# Designing a minibinder for a bacterial carboxylesterase

A tryptophan stands out on an exposed β-strand of this target, a bacterial carboxylesterase, with charged residues lying farther along the strand and in a nearby helix. The starting design is a 66-residue minibinder.

Target sequence: MGGTLALNLAARFPTIVHGIIPINSPVGIFEPPLAELVLNRSAPARVPGIGSDIKDPMASELAYAELPVSCAREVFVLITATSAILSKVTCPVLAMHSREDHVVPPRNGQRILESVGSDEVRLLWLNNSYHVATLDNDKDLIVERAGRFIEDLRG

Starting design: GYRVKRADYDDGAVFLVLADDENRIVLEMKFSASVEDPEEIFRARVLAFLGGDEELLEEVFEEFNQ

Computed backbone of the complex, before any changes:
């Protein structure tokens, strides 16, 4: 969710945000079960958490066992609002997306690439990771490429 | 290494796509239509991705031009 918030802030505060690196970030393309949950007025107050989506069997993520549905709805609103203003993002963008992200469809990475108003946008594909890419097989690649991007911004 | 899969102009933007030796897309880039010399920008951006290796740069474009 940090990447989606970064996109929102970059769109709203272009003189402050000088560059962003959204990783596996949703911008309005959802898996059907999540959309159905958010729109279900009869949903329980809490549902089971989504668990870890990590390709590396030696890696693990600490995650809550349950998700408050009110929080899922607030996140859905942020994603939808951010999707509507992507064209107002004008800073440099290095988007990264896992080819096999089972939580946030990989087409969200391409939506960022196609929709932001920046003069230059890059989409780096993470071909060896699932959704929790910073804990997955591509974690060192992420750090390396993010570092290069940050150095290029400073200039 | 890498090779260029796409280097074209579409709907006011210039696009560049690189693939690896397994034919998997590794990088997609989009540049503003206001760029006067897209070929020079293509080469500069690919060179930066390759860490400054000019010999690899020539290899990346060799298959694309065939």
């Amino acid at each position: 969710m940090g990447g989606t918030l970064a996109l929102n802030l970059a769109a709203r505060f272009p003189t402050i945000v000088h560059g962003i690196i959204p990783i596996n970030s949703p911008v309005g393309i959802f898996e059907p079960p999540l959309a159905e949950l958010v729109l279900n007025r009869s949903a329980p107050a809490r549902v089971p958490g989504i668990g870890s989506d990590i390709k590396d069997p030696m890696a693990s993520e600490l995650a809550y066992a349950e998700l408050p549905v009110s929080c899922a709805r607030e996140v859905f609103v942020l994603i939808t609002a951010t999707s509507a203003i992507l064209s107002k993002v004008t800073c440099p963008v290095l988007a990264m997306h896992s080819r096999e992200d089972h939580v946030v469809p990989p087409r969200n990475g391409q939506r960022i690439l196609e929709s932001v108003g920046s003069d230059e946008v890059r989409l780096l594909w993470l071909n060896n990771s699932y959704h929790v890419a910073t804990l997955d097989n591509d974690k060192d690649l992420i750090v390396e490429r993010a570092g290069r991007f940050i150095e290029d911004l400073r200039g | 290494g890498y090779r260029v899969k796409r280097a074209d102009y579409d709907d006011g933007a210039v696009f560049l796509v690189l693939a690896d030796d397994e034919n998997r897309i590794v990088l997609e880039m989009k540049f503003s239509a206001s760029v006067e010399d897209p070929e020079e920008i293509f080469r500069a951006r690919v060179l930066a991705f390759l860490g400054g290796d000019e010999e690899l740069l020539e290899e990346v474009f060799e298959e694309f031009n065939q």

The binder's third strand pairs, backbone to backbone, with the target stretch from D119 to that tryptophan, W125. The binder's first helix reaches target E120, R145 and R148. All structures and binding effects here are computed, and none is measured. Each design is made from, and compared with, the best one so far, called the working design. Mutations always refer to the binder.

## Design 1

What does R45M, in the first helix, do to predicted binding?

Predicted affinity decreases sharply. Binder R45 forms a salt bridge with target E120, whereas the methionine variant cannot be placed reliably on the target. Methionine is long and flexible but neutral, so a positive charge may matter near this acidic residue.

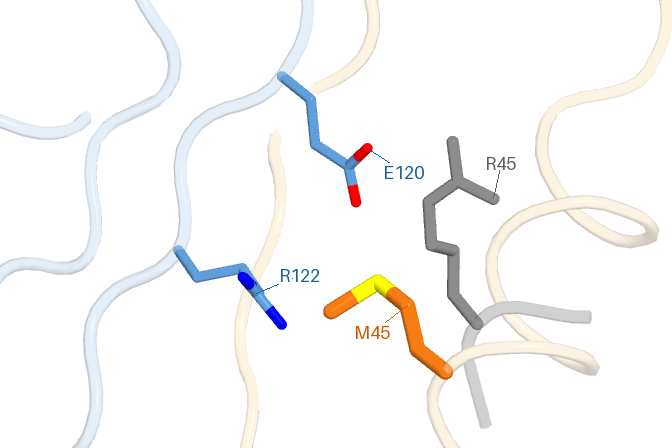
R45M overlaid on the earlier pose near target E120 and R122, with the old side chain gray, the new one orange and target residues blue. Here and below, any dashes link polar atoms that lie close in one sampled model; only those that persist from model to model count as bonds in the text.

## Design 2

How does R45Y fare at the same position?

It is a much poorer predicted binder, with no dependable binding position. Tyrosine can donate a hydrogen bond, but it is rigid and uncharged, which probably makes it a poor substitute for arginine beside target E120.

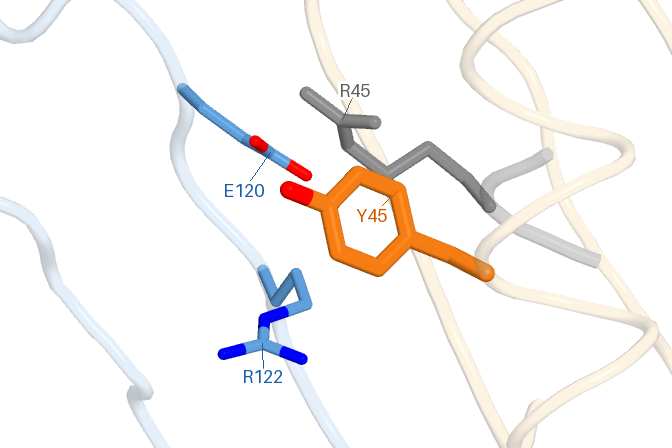
R45Y overlaid on the earlier pose near target E120 and R122.

## Design 3

What follows from I25Y, in the loop before the third strand?

The mutation is computed to be strongly unfavorable. Binder I25 rests against target W125 while its backbone hydrogen-bonds to target R99 and N127. With tyrosine, the placement of the binder becomes uncertain, perhaps because the large ring crowds this corner.

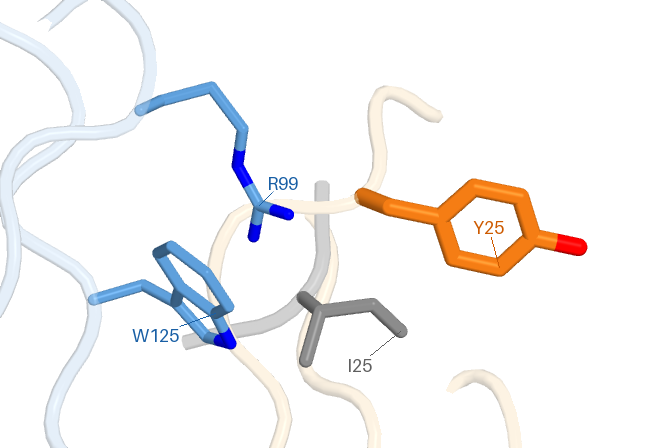
I25Y overlaid on the earlier pose near target R99 and W125.

## Design 4

What happens when I25G in the loop joins E28A and K30H in the third strand?

This design scores far below the working design. Besides the contacts of binder I25, the side-chain hydrogen bonds from binder E28 to target W125 and from binder K30 to the backbone of target E114 are at stake. No reliable complex emerges, and this result cannot apportion the loss among the mutations.

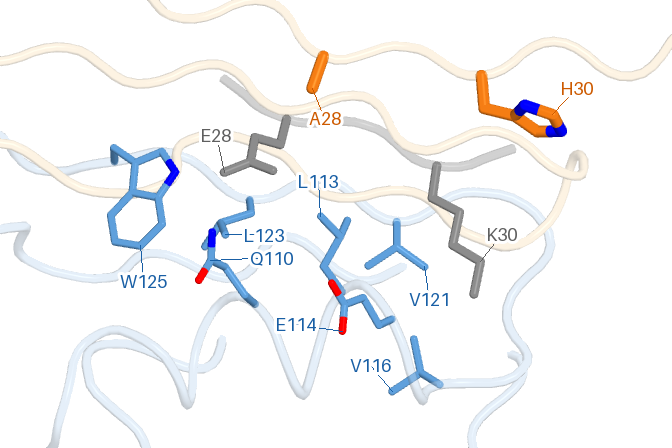
K30H and E28A overlaid on the earlier pose near target L113, E114, V121, L123 and W125.

## Design 5

How does L27R, in the third strand, compare?

It is predicted to bind more weakly. Binder L27 only grazes target R122 through W125, while the arginine brings a positive charge close to target R145, suggesting repulsion. Binder R45 gains a salt bridge with target D119, but binder R24 and I25 lose contact with target N127, and binder F49 loses its backbone hydrogen bond to target R145.

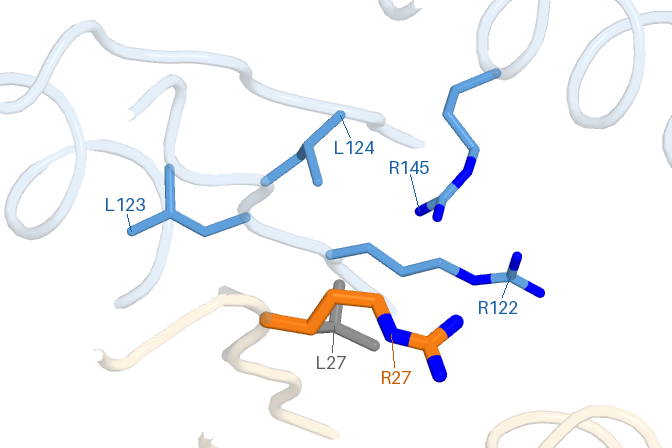
L27R near target R122, L123, L124 and R145.

## Design 6

What does K30H do by itself?

Predicted affinity falls steeply. Binder K30 pairs through its backbone with target V121 and reaches the backbone of target E114 with its side chain; the histidine variant has no trustworthy placement. A shorter, mostly neutral side chain probably cannot serve the same role. K30H could thus account for design 4, leaving the effects of I25G and E28A unknown.

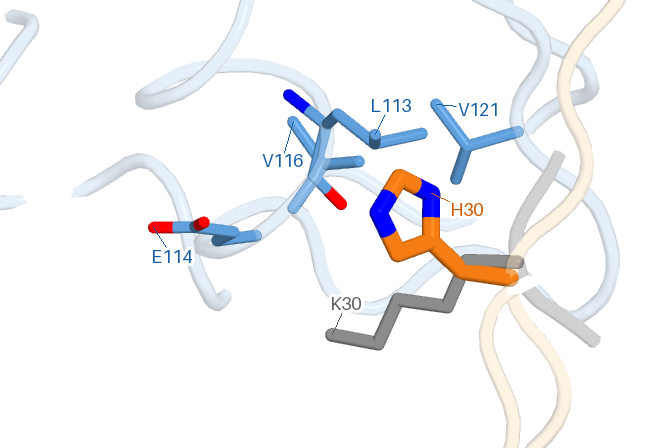
K30H overlaid on the earlier pose near target L113, E114, V116 and V121.

## Design 7

What is the effect of A48S, in the first helix?

It is computed to be favorable, and A48S enters the working design. Binder A48 merely brushes target R148. Serine hydrogen-bonds to target D152 and, through its backbone, to target R148, so a small hydroxyl group appears to suit this polar patch. Binder R45 also comes to lie against target D152, although binder I25 loses its hydrogen bond to target N127.

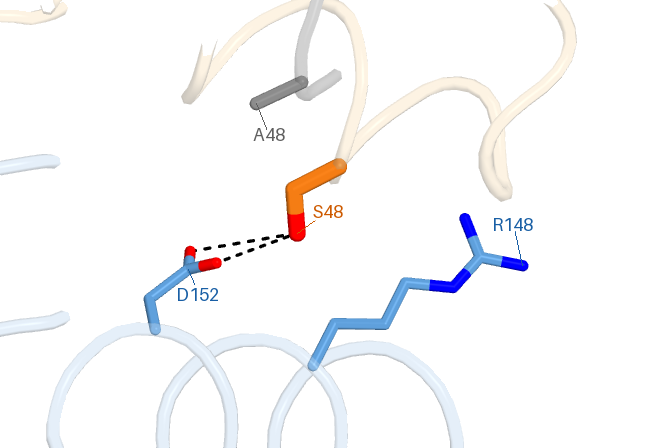
A48S near target R148 and D152.

## Design 8

How do K30E and F31L in the third strand fare together with F64L in the second helix?

The combination is a far poorer predicted binder, and its position on the target is unresolved. Beforehand, binder K30 meets target L113, E114 and V121, binder F31 lies against target E120, and binder F64 has no lasting target contact. K30E puts a negative charge near the backbone of target E114, a plausible liability, but it is not tested alone.

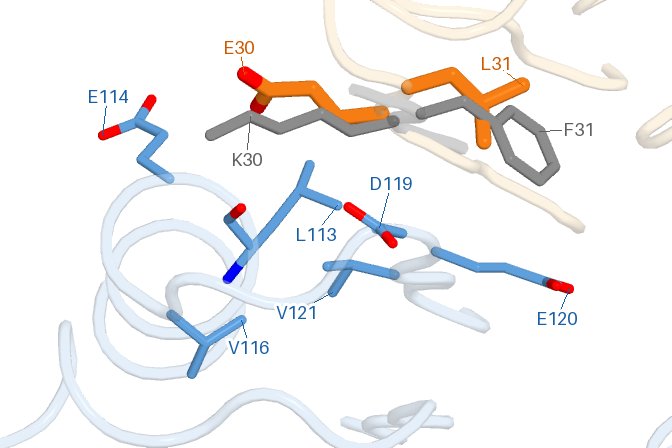
K30E and F31L overlaid on the earlier pose near target L113, E114, E120 and V121.

## Design 9

What happens when F31L and F64L come with G51D, in the loop after the first helix?

Predicted affinity increases, and all three mutations are carried forward. Binder G51 scarcely reaches target R148, whereas aspartate forms a salt bridge with it, despite the like charge of target E144 nearby. Binder L31 keeps the contact with target E120, and binder L64 stays off the interface.

Elsewhere, binder Y2 gains a hydrogen bond to target R145, binder F49 meets target L124, and binder I25 regains target N127, while binder K30 lets go of target L113 and E114. The salt bridge is an appealing explanation, but no mutation is isolated. Since both leucines are tolerated here, suspicion for design 8 falls further on K30E.

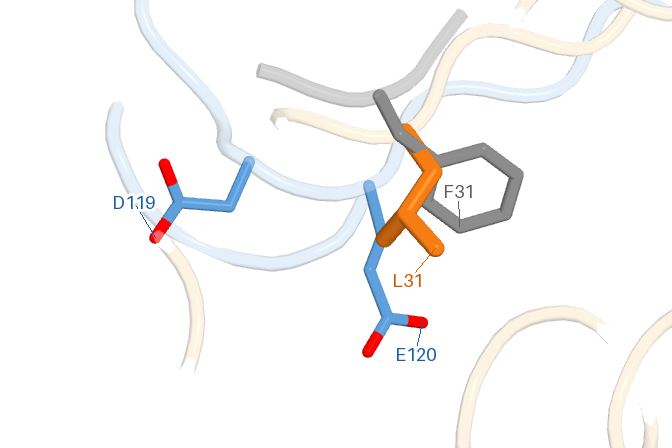
F31L near target D119 and E120.

## Design 10

How does R45K, in the first helix, compare?

It scores level with the working design and is not kept. Binder R45 bridges to target E120 and touches target D152, though it also sits near the positive target R122. Lysine makes no persistent target contact, and nearby contacts shift, with binder E28 gaining a hydrogen bond to target Q110. The salt bridge therefore looks dispensable in this background. Positive charge, which methionine and tyrosine lack, may be what counts.

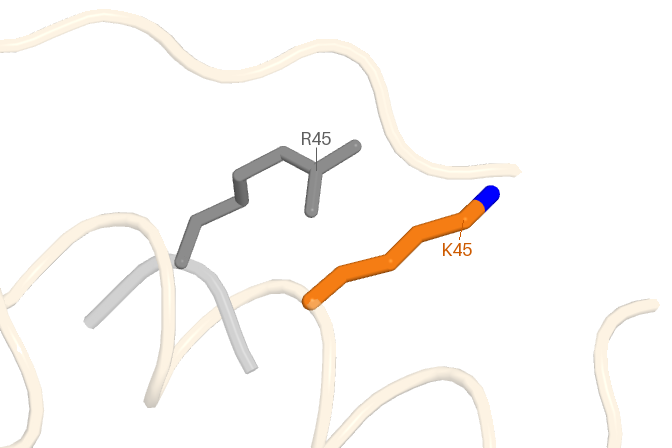
R45K, with the old binder overlaid on the new pose and no target residue close enough to draw.

## Design 11

What does V14I do in the second strand?

It gives a better predicted binder and joins the working design. Neither valine nor isoleucine has a stable contact with the target, so the interface does not explain the gain. The extra carbon might improve packing within the binder.

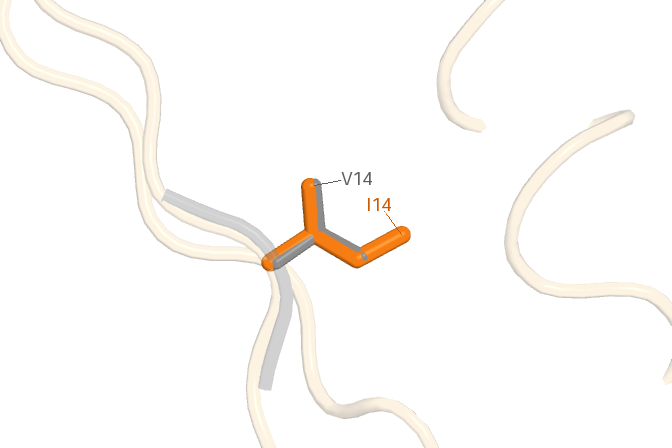
V14I, with no target residue close enough to draw.

## Design 12

What follows from M29Q, in the third strand?

This design is predicted to bind much more weakly. Glutamine lies against target R122 just as methionine does. However, binder L27 loses that arginine, and the hydrogen bonds from binder Y2 to target R145 and binder I25 to target N127 disappear. Binder F15 and K30 gain contacts with target L113 without rescuing the design. A nonpolar side chain may better suit the hydrocarbon stem of target R122.

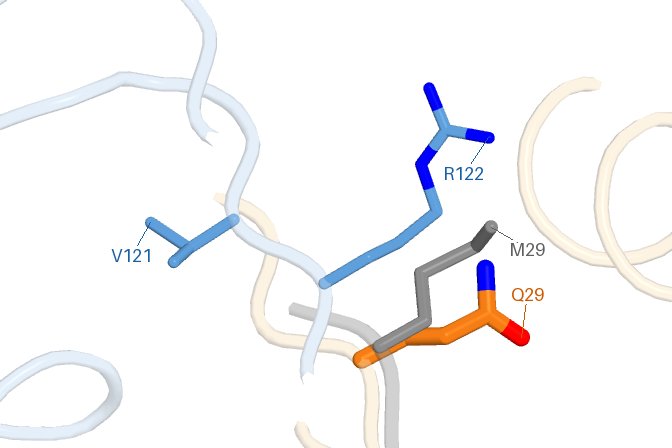
M29Q near target V121 and R122.

## Design 13

How does L27K fare in the same strand?

It is computed to be very unfavorable. Binder L27 now leans on target R122, and the lysine variant finds no convincing pose. As with L27R, the likely problem is a positive charge in a region flanked by target R122 and R145.

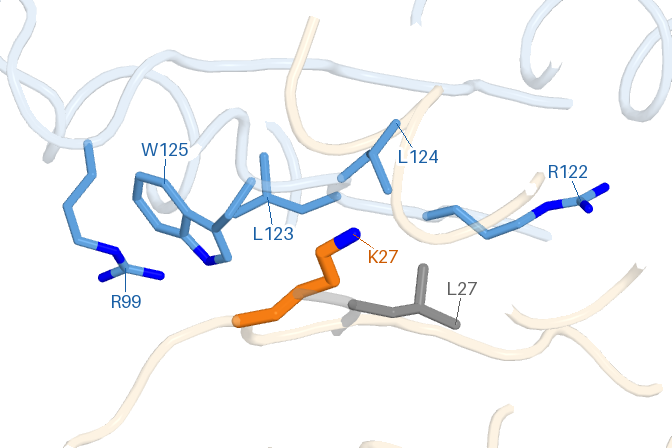
L27K overlaid on the earlier pose near target R99, R122, L124 and W125.

## Design 14

What is the effect of D20E, in the loop before the third strand?

Predicted affinity decreases greatly. Binder D20 only skims target N127, and glutamate has no consistent target contact. Binder R24, I25 and L27 lose contacts with target N127, R99 and R122, respectively, though binder L27 and K30 pick up target L124 and L113. The charge is unchanged, so the longer side chain may disturb the shape of the loop.

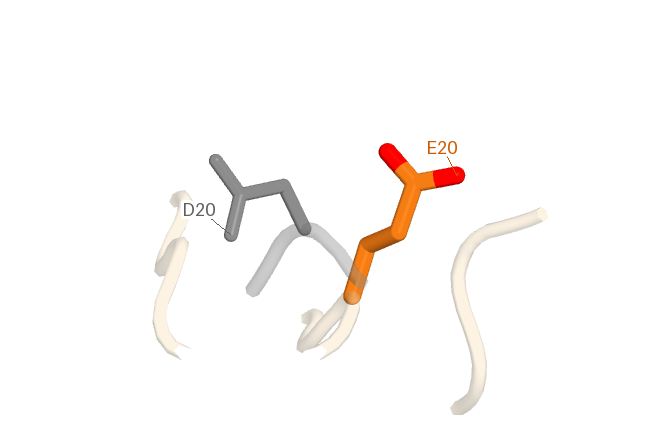
D20E, with the old binder overlaid on the new pose and no target residue close enough to draw.

## Design 15

How does E28I, in the third strand, compare?

It scores well below the working design, a large loss. Binder E28 lies across target L113 and L123, pairs with the backbone of the latter and hydrogen-bonds to target W125. The isoleucine variant cannot be positioned with confidence. Although its neighbors would include leucines, isoleucine offers no side-chain hydrogen bond to the tryptophan, which may explain the drop.

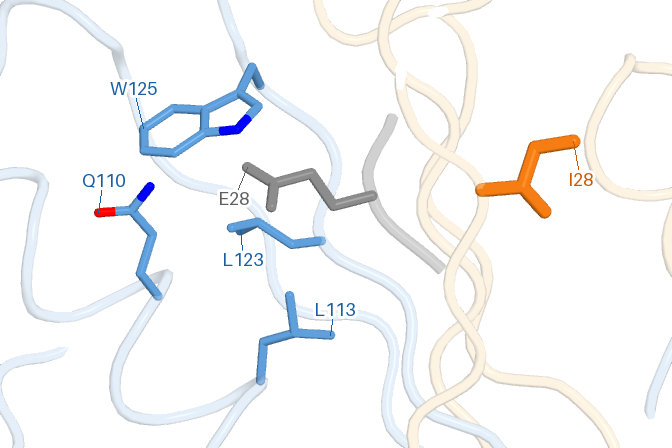
E28I overlaid on the earlier pose near target Q110, L113, L123 and W125.

## Design 16

What does L31Y do in the third strand?

It makes a poorer predicted binder. Both side chains sit against target E120, so the contacts give no clear reason. Phenylalanine occupies this position in the starting design, which hints that the polar hydroxyl is more troublesome than the ring.

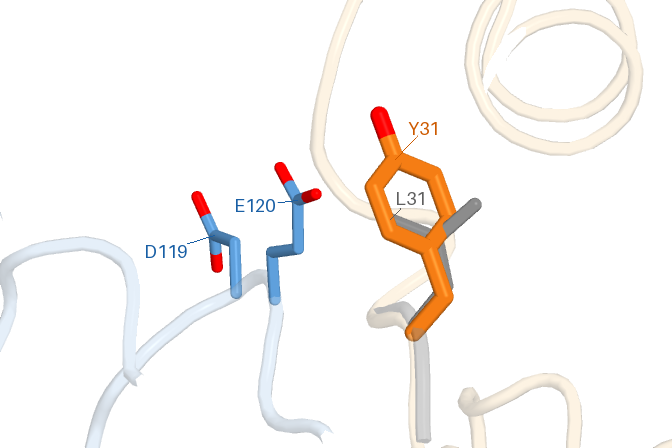
L31Y near target D119 and E120.

## Design 17

What about L31Q at that position?

Much weaker binding is predicted. Where leucine rests on target E120, glutamine leaves the binder without a well-defined placement. Together with L31Y, this suggests a need for a nonpolar side chain, even beside an acidic target residue.

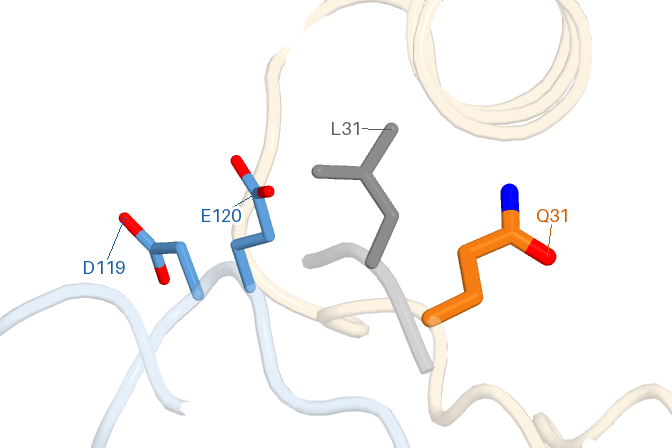
L31Q overlaid on the earlier pose near target D119 and E120.

## Design 18

How does I25P fare in the loop before the third strand?

Predicted affinity is essentially unchanged, and isoleucine stays. Proline keeps the backbone hydrogen bond to target R99 but gives up the contacts with target N127 and W125. Its rigidity may compensate by steadying the loop. Unlike tyrosine, it is also compact.

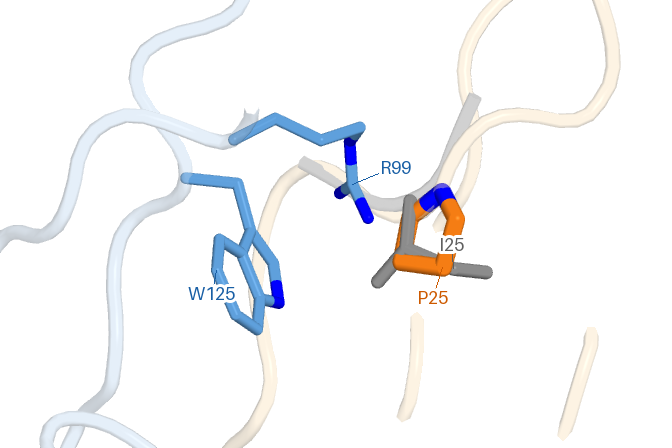
I25P near target R99 and W125.

## Design 19

What happens with K30R, in the third strand?

The mutation is computed to be about neutral and is not adopted. Binder K30 now makes only its backbone pairing with target V121. Arginine preserves this, lies against the valine, and hydrogen-bonds to the backbones of target L113, V116 and S118. The added contacts bring no clear gain, but the result fits a preference for a long, positive side chain.

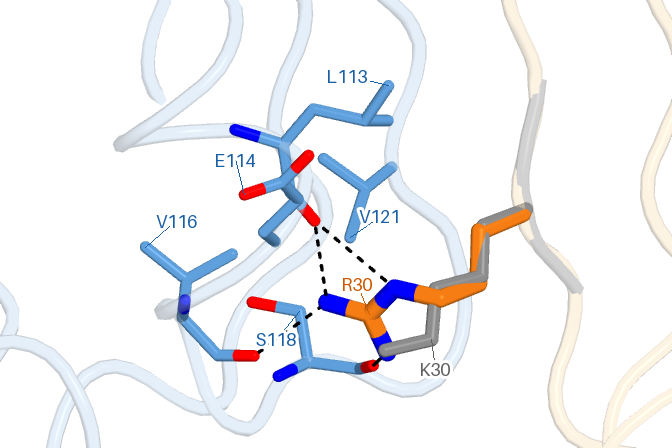
K30R near target L113, E114, V116, S118 and V121.

## The final design

The best overall is design 11, carrying V14I, F31L, A48S, G51D and F64L. It is a far better predicted binder than the start, and its interface is modelled with confidence.

Final sequence: GYRVKRADYDDGAIFLVLADDENRIVLEMKLSASVEDPEEIFRARVLSFLDGDEELLEEVFEELNQ

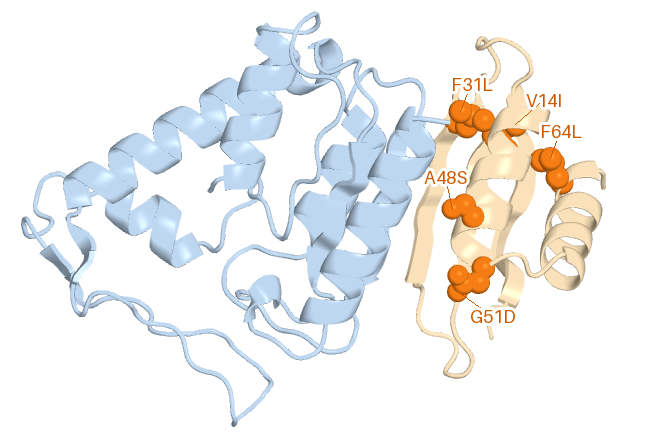
The final complex, with the target pale blue, the binder pale orange and side chains that differ from the start shown as orange spheres.

## What this target wants

The predictions favor a paired strand, with binder positions 26, 28, 30 and 32 hydrogen-bonding to the backbones of target W125, L123, V121 and D119. Along it, they favor glutamate at 28 to reach the target tryptophan, lysine or arginine at 30, and nonpolar side chains at 27, 29 and 31 against target R122 and E120. The preceding binder loop does best with aspartate at 20 and a compact residue, isoleucine or proline, at 25.

Around the binder's first helix, the predictions favor a positive residue at 45 and serine at 48 facing target D152. Binder F49 lies against target L124 and R145, and binder D51 pairs with target R148, though its separate benefit is untested. Away from the interface, isoleucine is preferred to valine at binder position 14.

The binder changes to avoid, on these predictions, are positive charge at 27, polar side chains at 29 or 31, isoleucine at 28, histidine and probably glutamate at 30, a bulky ring at 25, a longer acid at 20, and methionine or tyrosine at 45.